The starting design is a 93-residue minibinder that lays its third strand alongside a strand of its target, 5-hydroxyisourate hydrolase, and rests its first helix on the adjoining sheet. All structures and outcomes here are computed, not measured.

Target: MSISVRVIDSTNGRPVADLAVTLHARENGSWPAVARSRTDSAGKIGSICDEALSYGSYRLVFDTGEYFAERAVDSLYTEVIVSLHHPGDPSDLHVPLLLSPFSYTTYRGFVPETVPAEKV

Starting design: GFRETERFTIPGKKGMIATLEAIYLQNGGVLKVAFSVTMDATAFSFEEHEALLARLMVTQKEYDKKLAKAKTLKEAKKLIREKLAAYEKVLNQ

Predicted structure:
Amino acid sequence: MSISVRVIDSTNGRPVADLAVTLHARENGSWPAVARSRTDSAGKIGSICDEALSYGSYRLVFDTGEYFAERAVDSLYTEVIVSLHHPGDPSDLHVPLLLSPFSYTTYRGFVPETVPAEKV
Amino acid sequence: GFRETERFTIPGKKGMIATLEAIYLQNGGVLKVAFSVTMDATAFSFEEHEALLARLMVTQKEYDKKLAKAKTLKEAKKLIREKLAAYEKVLNQ
Repeated sequence: MSISVRVIDSTNGRPVADLAVTLHARENGSWPAVARSRTDSAGKIGSICDEALSYGSYRLVFDTGEYFAERAVDSLYTEVIVSLHHPGDPSDLHVPLLLSPFSYTTYRGFVPETVPAEKV
Repeated sequence: GFRETERFTIPGKKGMIATLEAIYLQNGGVLKVAFSVTMDATAFSFEEHEALLARLMVTQKEYDKKLAKAKTLKEAKKLIREKLAAYEKVLNQ
């Protein structure tokens, strides 16, 4: 059970490399960080957390403001936060992010072709 | 300054529901518009995810360009409504 990420620059269709992403898990009204990683040269994180994730609520935090600031690009969002519920089955969650300085599109999905669904 | 936020839901096929949030910022006569779209796409094959991503990227790029040219709040809100319609088509293909 894992979460994978793919980040694409929506202005040119190229991968967004070296973007910091932090996974937070909900714990007693707070959101401690449980994993951190950076997108690779293909704009991907294959699995953000090496440990099996428990059933529960999570946030992915993409440090997009720092990414644009380092490149001297004016942008609106200091970060992008994707809230998600881990479903408690063995399927992997996949989170693509289409990113530009003043907009983003994201979705949460499964990648079912390589990991068959298991009964919970 | 002036700040306004609008939120919309966009229904799609396979029970998919997307949320669009638009943020309108005006300061010193300068208008900036930002938007986000989030959705769940849980019943899709790998090919369906790739096709969806490609269509979403074309739509986002188009409306980034249009919104960057909007000079008034009325123009920006019109473009956001057009974007909602465009996203609804994408989500139901």

Binder residues 35 to 41 pair backbones with target residues 102 to 108. Each candidate makes replacements in the baseline, the best binder so far. Residues are the binder's unless marked as the target's.

What's the likely effect of H49->F?

Result: Likely a large loss in binding. In the first helix, histidine hydrogen-bonds to target Y107 and the backbone of target F110. Phenylalanine lies against target P96 and Y107 without those bonds, and A41 loses its backbone bond to target R108. The site appears to need a polar group.

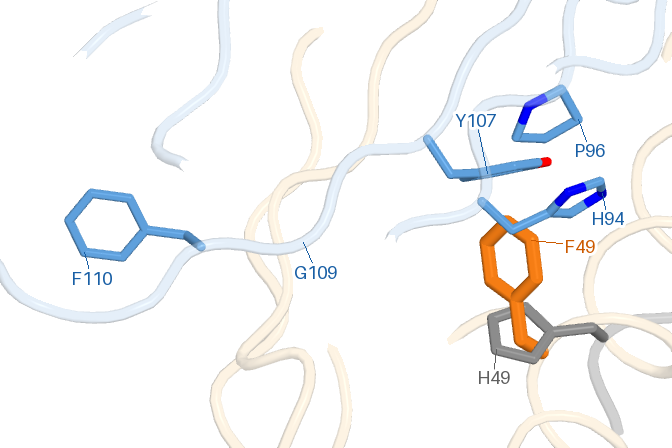
H49->F, old side chain gray and new orange, with target H94, P96, Y107, G109 and F110 in blue. The close-ups each come from a single predicted structure, whose polar contacts are dashed; the text goes by what most predictions agree on, which may be fewer bonds.

Relative to the baseline, would H49->Q be expected to raise or lower binding?

Result: Raise it, most likely, and this candidate becomes the baseline. Glutamine keeps the bonds involving backbone at target Y107 and F110, while T42 gains contact with target R108. A flexible amide may fit these partners better than a ring.

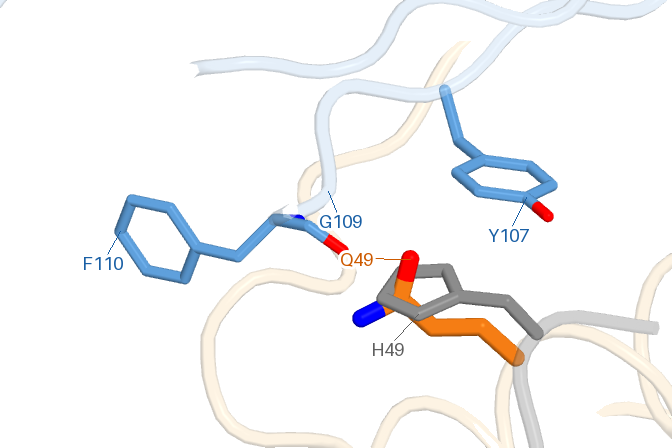
H49->Q with target Y107, G109 and F110.

Is predicted binding diminished with G28->N, V37->L and K83->L?

Result: No; it is greatly enhanced, and all three enter the baseline. L37 keeps valine's strand pairing and contact with target T105. Positions 28, in a loop, and 83, in the second helix, make no lasting target contact. Elsewhere, F46 reaches target V111 and K61 bonds to the backbone of target T11. No single replacement can be credited.

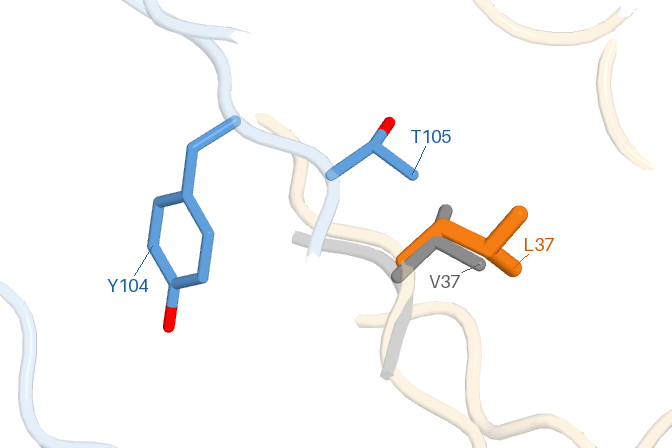
V37->L with target Y104 and T105.

How is a candidate with D40->Q, E50->K and Q60->Y predicted to fare against the baseline?

Result: It fares far worse. D40's salt bridge to target R108 becomes a hydrogen bond, and E50's to target R6 disappears. Bulky Y60 trades bonds to target S10 and T105 for bonds to target S100. Lost charge pairing, crowding or both may be responsible.

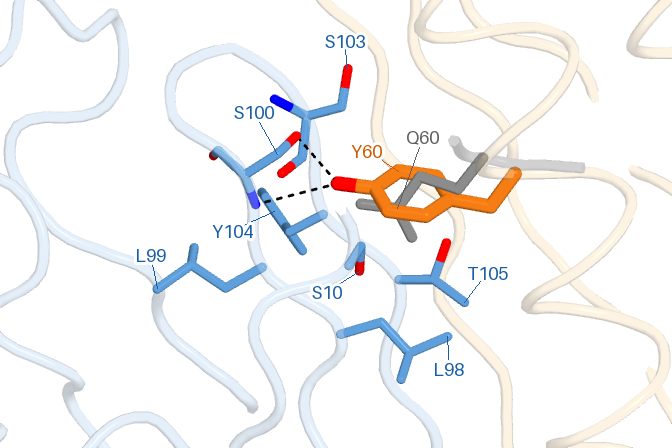
Q60->Y with target S10, L98, S100, S103 and T105.

What's the likely effect of Y87->F?

Result: Likely no real change. This second-helix tyrosine only grazes target T105 in the baseline, so its hydroxyl seems dispensable.

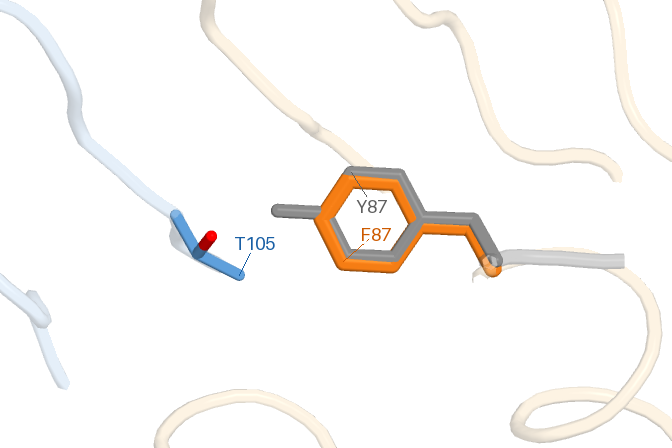
Y87->F with target T105.

Would F2->K, F35->H and M57->L be expected to raise or lower binding?

Result: Neither; binding likely stays about level. Position 2 is off the interface, and H35 preserves the strand pairing. In the first helix, L57 still meets target S10 and L98 while exchanging target G13 for I8, plausibly an even hydrophobic trade.

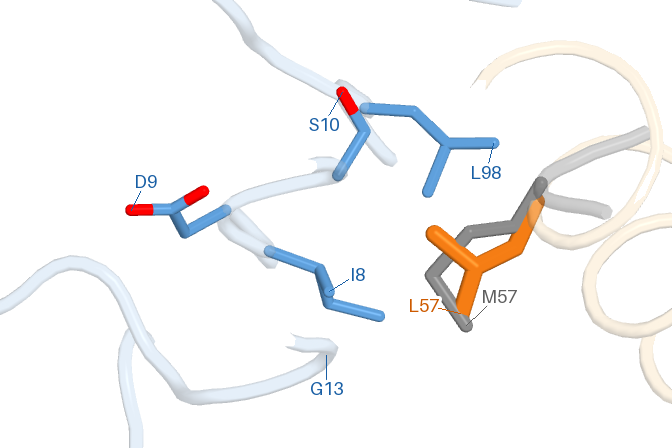
M57->L with target I8, S10, G13 and L98.

Is predicted binding diminished with F35->M?

Result: No, it is essentially undiminished. The hydrogen bonds to target Y77, F102 and Y104 persist, probably because they rely on backbone atoms.

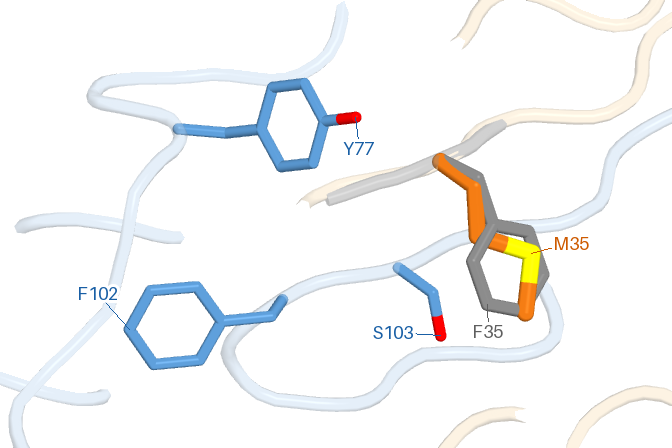
F35->M with target Y77, F102 and S103.

How is M39->F predicted to fare against the baseline?

Result: About equally. Like methionine, phenylalanine pairs with target T106 and R108 and leans on target Y107. The ring finds no new partner.

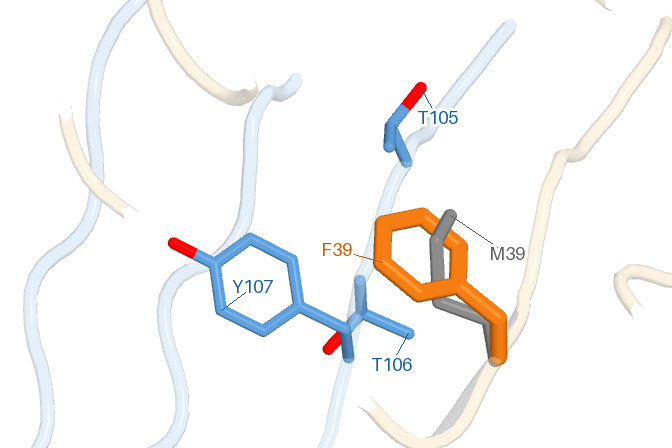
M39->F with target T105, T106 and Y107.

What's the likely effect of A34->M, F35->L and A41->W?

Result: Likely a large loss in binding. Strand pairing frays at both ends: position 35 loses its bonds to target Y77, F102 and Y104, and position 41 its bond to target R108. M34 also loses touch with target F102. Since position 35 accepts other side chains, enlarging the alanines is the likelier cause, though neither is tested alone.

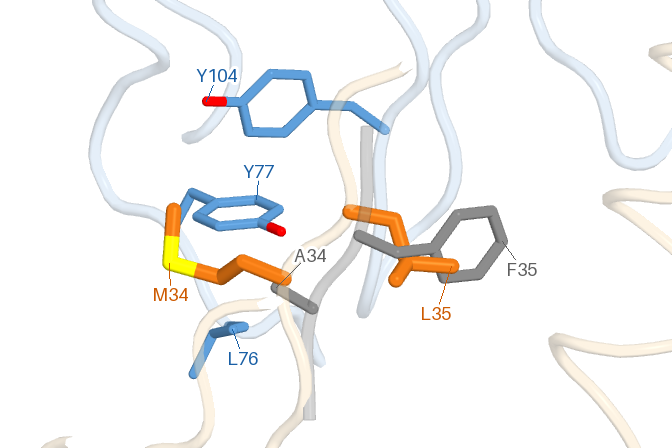
F35->L and A34->M with target L76, Y77 and Y104, the old binder overlaid on the new pose.

Would F35->H alone be expected to raise or lower binding?

Result: Neither, most likely. Histidine retains the backbone bonds and the contact with target S103, suggesting that this side chain need not be hydrophobic.

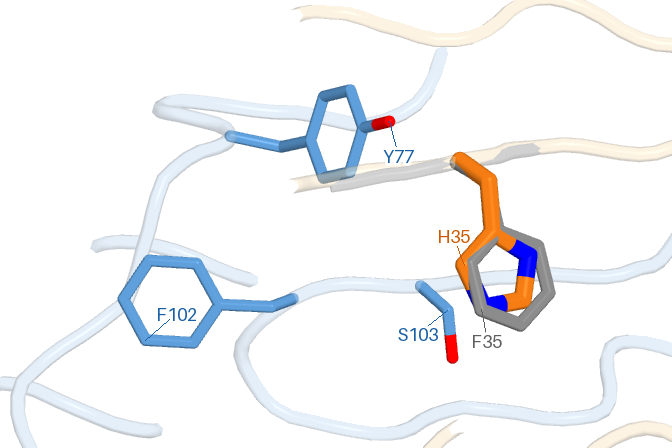
F35->H with target Y77, F102 and S103.

Is predicted binding diminished with F35->H, R81->K and L83->M?

Result: No, it is about the same. H35 again holds the strand pairing, and the two conservative replacements in the second helix lie outside the interface.

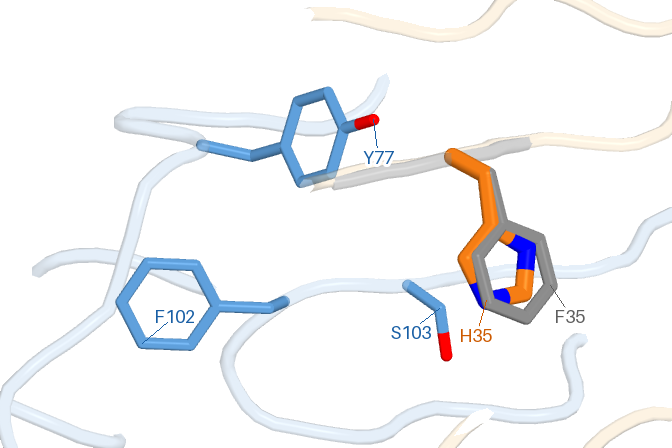
F35->H beside target Y77, F102 and S103.

How is M39->A predicted to fare against the baseline?

Result: It fares about equally. Alanine gives up contact with target Y107 but keeps the backbone bonds. L56 now touches that tyrosine, which may compensate.

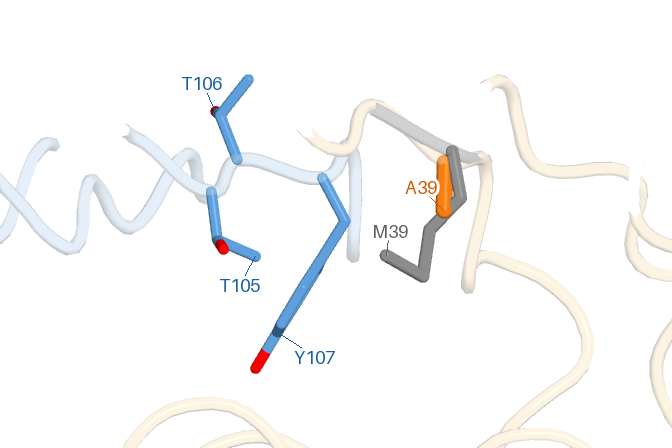
M39->A with target T105, T106 and Y107.

What's the likely effect of I23->T, F35->H and Q49->F?

Result: Likely a loss in binding. T23 still touches target L76, and H35 keeps its bonds. F49 forfeits the hydrogen bonds to target Y107 and F110, while A41 and T42 unpair from target R108. The resemblance to H49->F points toward position 49, though T23 may contribute.

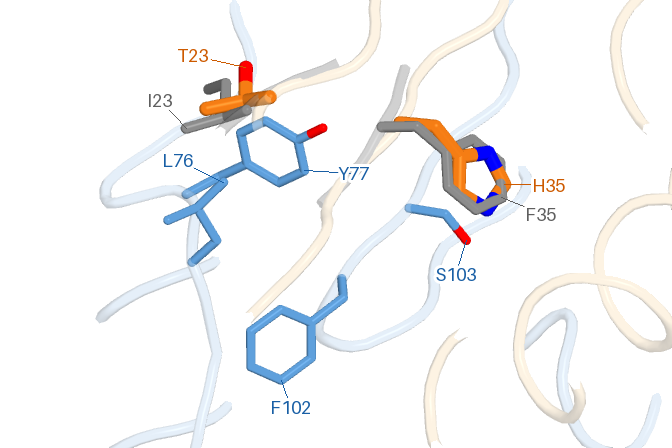
F35->H and I23->T with target L76, Y77, F102 and S103.

Would K61->G be expected to raise or lower binding?

Result: Neither; it would likely change little. Glycine loses lysine's bond to the backbone of target T11 and merely brushes target S10, so that link to a target loop seems to add little.

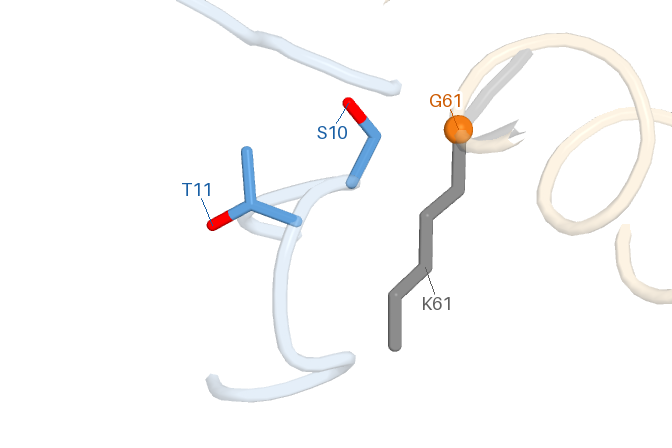
K61->G with target S10 and T11.

Is predicted binding diminished with Q60->S?

Result: No, it holds roughly steady. Glutamine reaches from the first helix to bond with target S10, L98, S103 and T105, whereas serine keeps only the last. The contacts do not explain this tolerance.

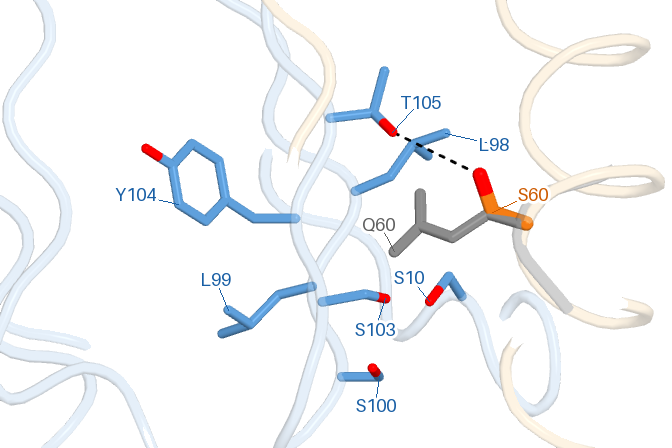
Q60->S with target S10, L98, S103 and T105.

How is a candidate with F35->H, T42->S and L84->A predicted to fare?

Result: About as well as the baseline. H35 preserves its contacts, and position 84 has no lasting ones with the target. In the loop, S42 loses a backbone bond to target R108 and close contact with target G109 and F110, apparently at little cost.

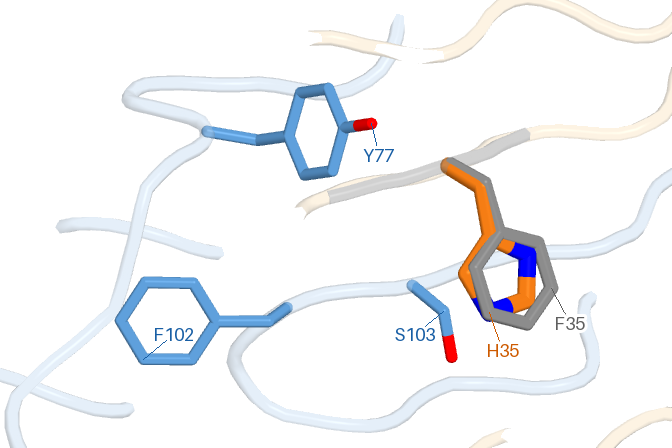
F35->H near target Y77, F102 and S103.

What's the likely effect of L53->V, K61->M and D64->L?

Result: Likely a loss in binding. Along the first helix, the shorter V53 no longer reaches target P96, M61 drops the bond to target T11, and L64 cannot make aspartate's hydrogen bonds to target S100 and S103. Given the tolerance for K61->G, positions 53 and 64 are the stronger suspects.

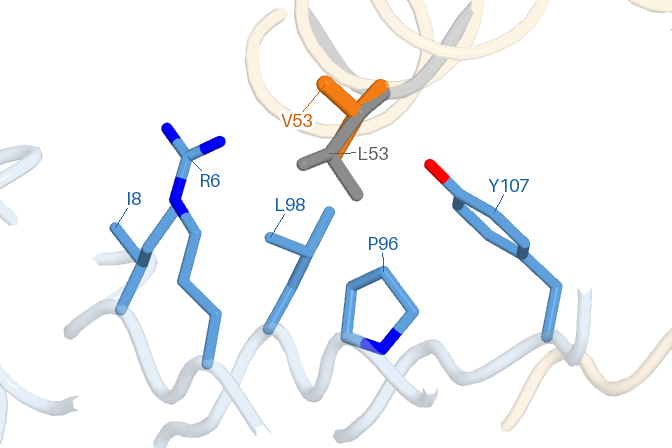
L53->V with target R6, I8, P96, L98 and Y107.

Would T38->I be expected to raise or lower binding?

Result: Neither, most likely. Both side chains are beta-branched, which suits a strand. Isoleucine keeps contact with target T106 and adds target Y104, without evident benefit.

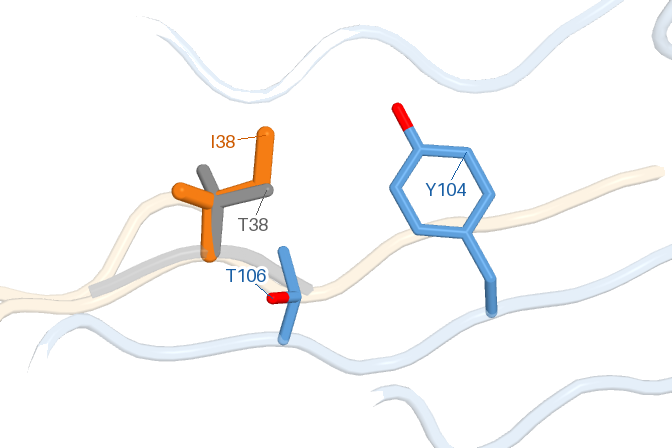
T38->I with target Y104 and T106.

The best design overall carries G28->N, V37->L, H49->Q and K83->L. It is predicted to bind far better than the start, with a confidently modelled interface.

Final design: GFRETERFTIPGKKGMIATLEAIYLQNNGVLKVAFSLTMDATAFSFEEQEALLARLMVTQKEYDKKLAKAKTLKEAKKLIRELLAAYEKVLNQ

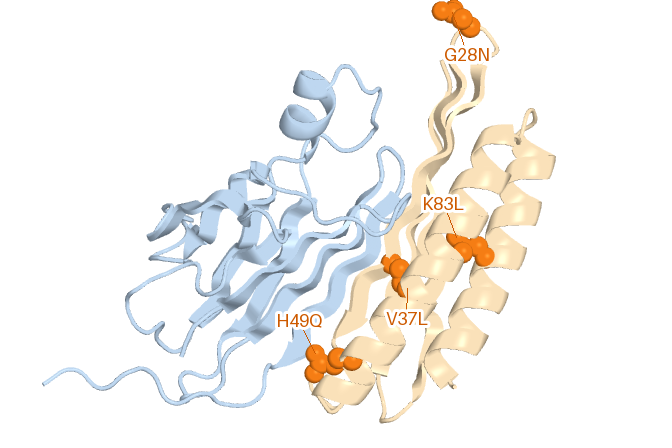
The final complex, target pale blue and binder pale orange, with side chains that differ from the start as orange spheres.

The predictions favor a binder whose strand stays paired with target F102 through R108. Side chains can vary at 35, 38 and 39, while small ones appear safer at 34 and 41. L37 is favored as a set with N28 and L83.

On the first helix, they favor a hydrogen-bonding side chain at 49, with glutamine the best tried, and accept glutamine or serine at 60. Evidence from combined replacements also supports leucine at 53 against target P96 and L98, aspartate at 64 for target S100 and S103, and acidic residues at 40 and 50 facing target R108 and R6. The predictions argue most clearly against phenylalanine at 49, and more tentatively against bulk at 34, 41 and 60, a positive charge at 50, a shorter side chain at 53 and a nonpolar one at 64.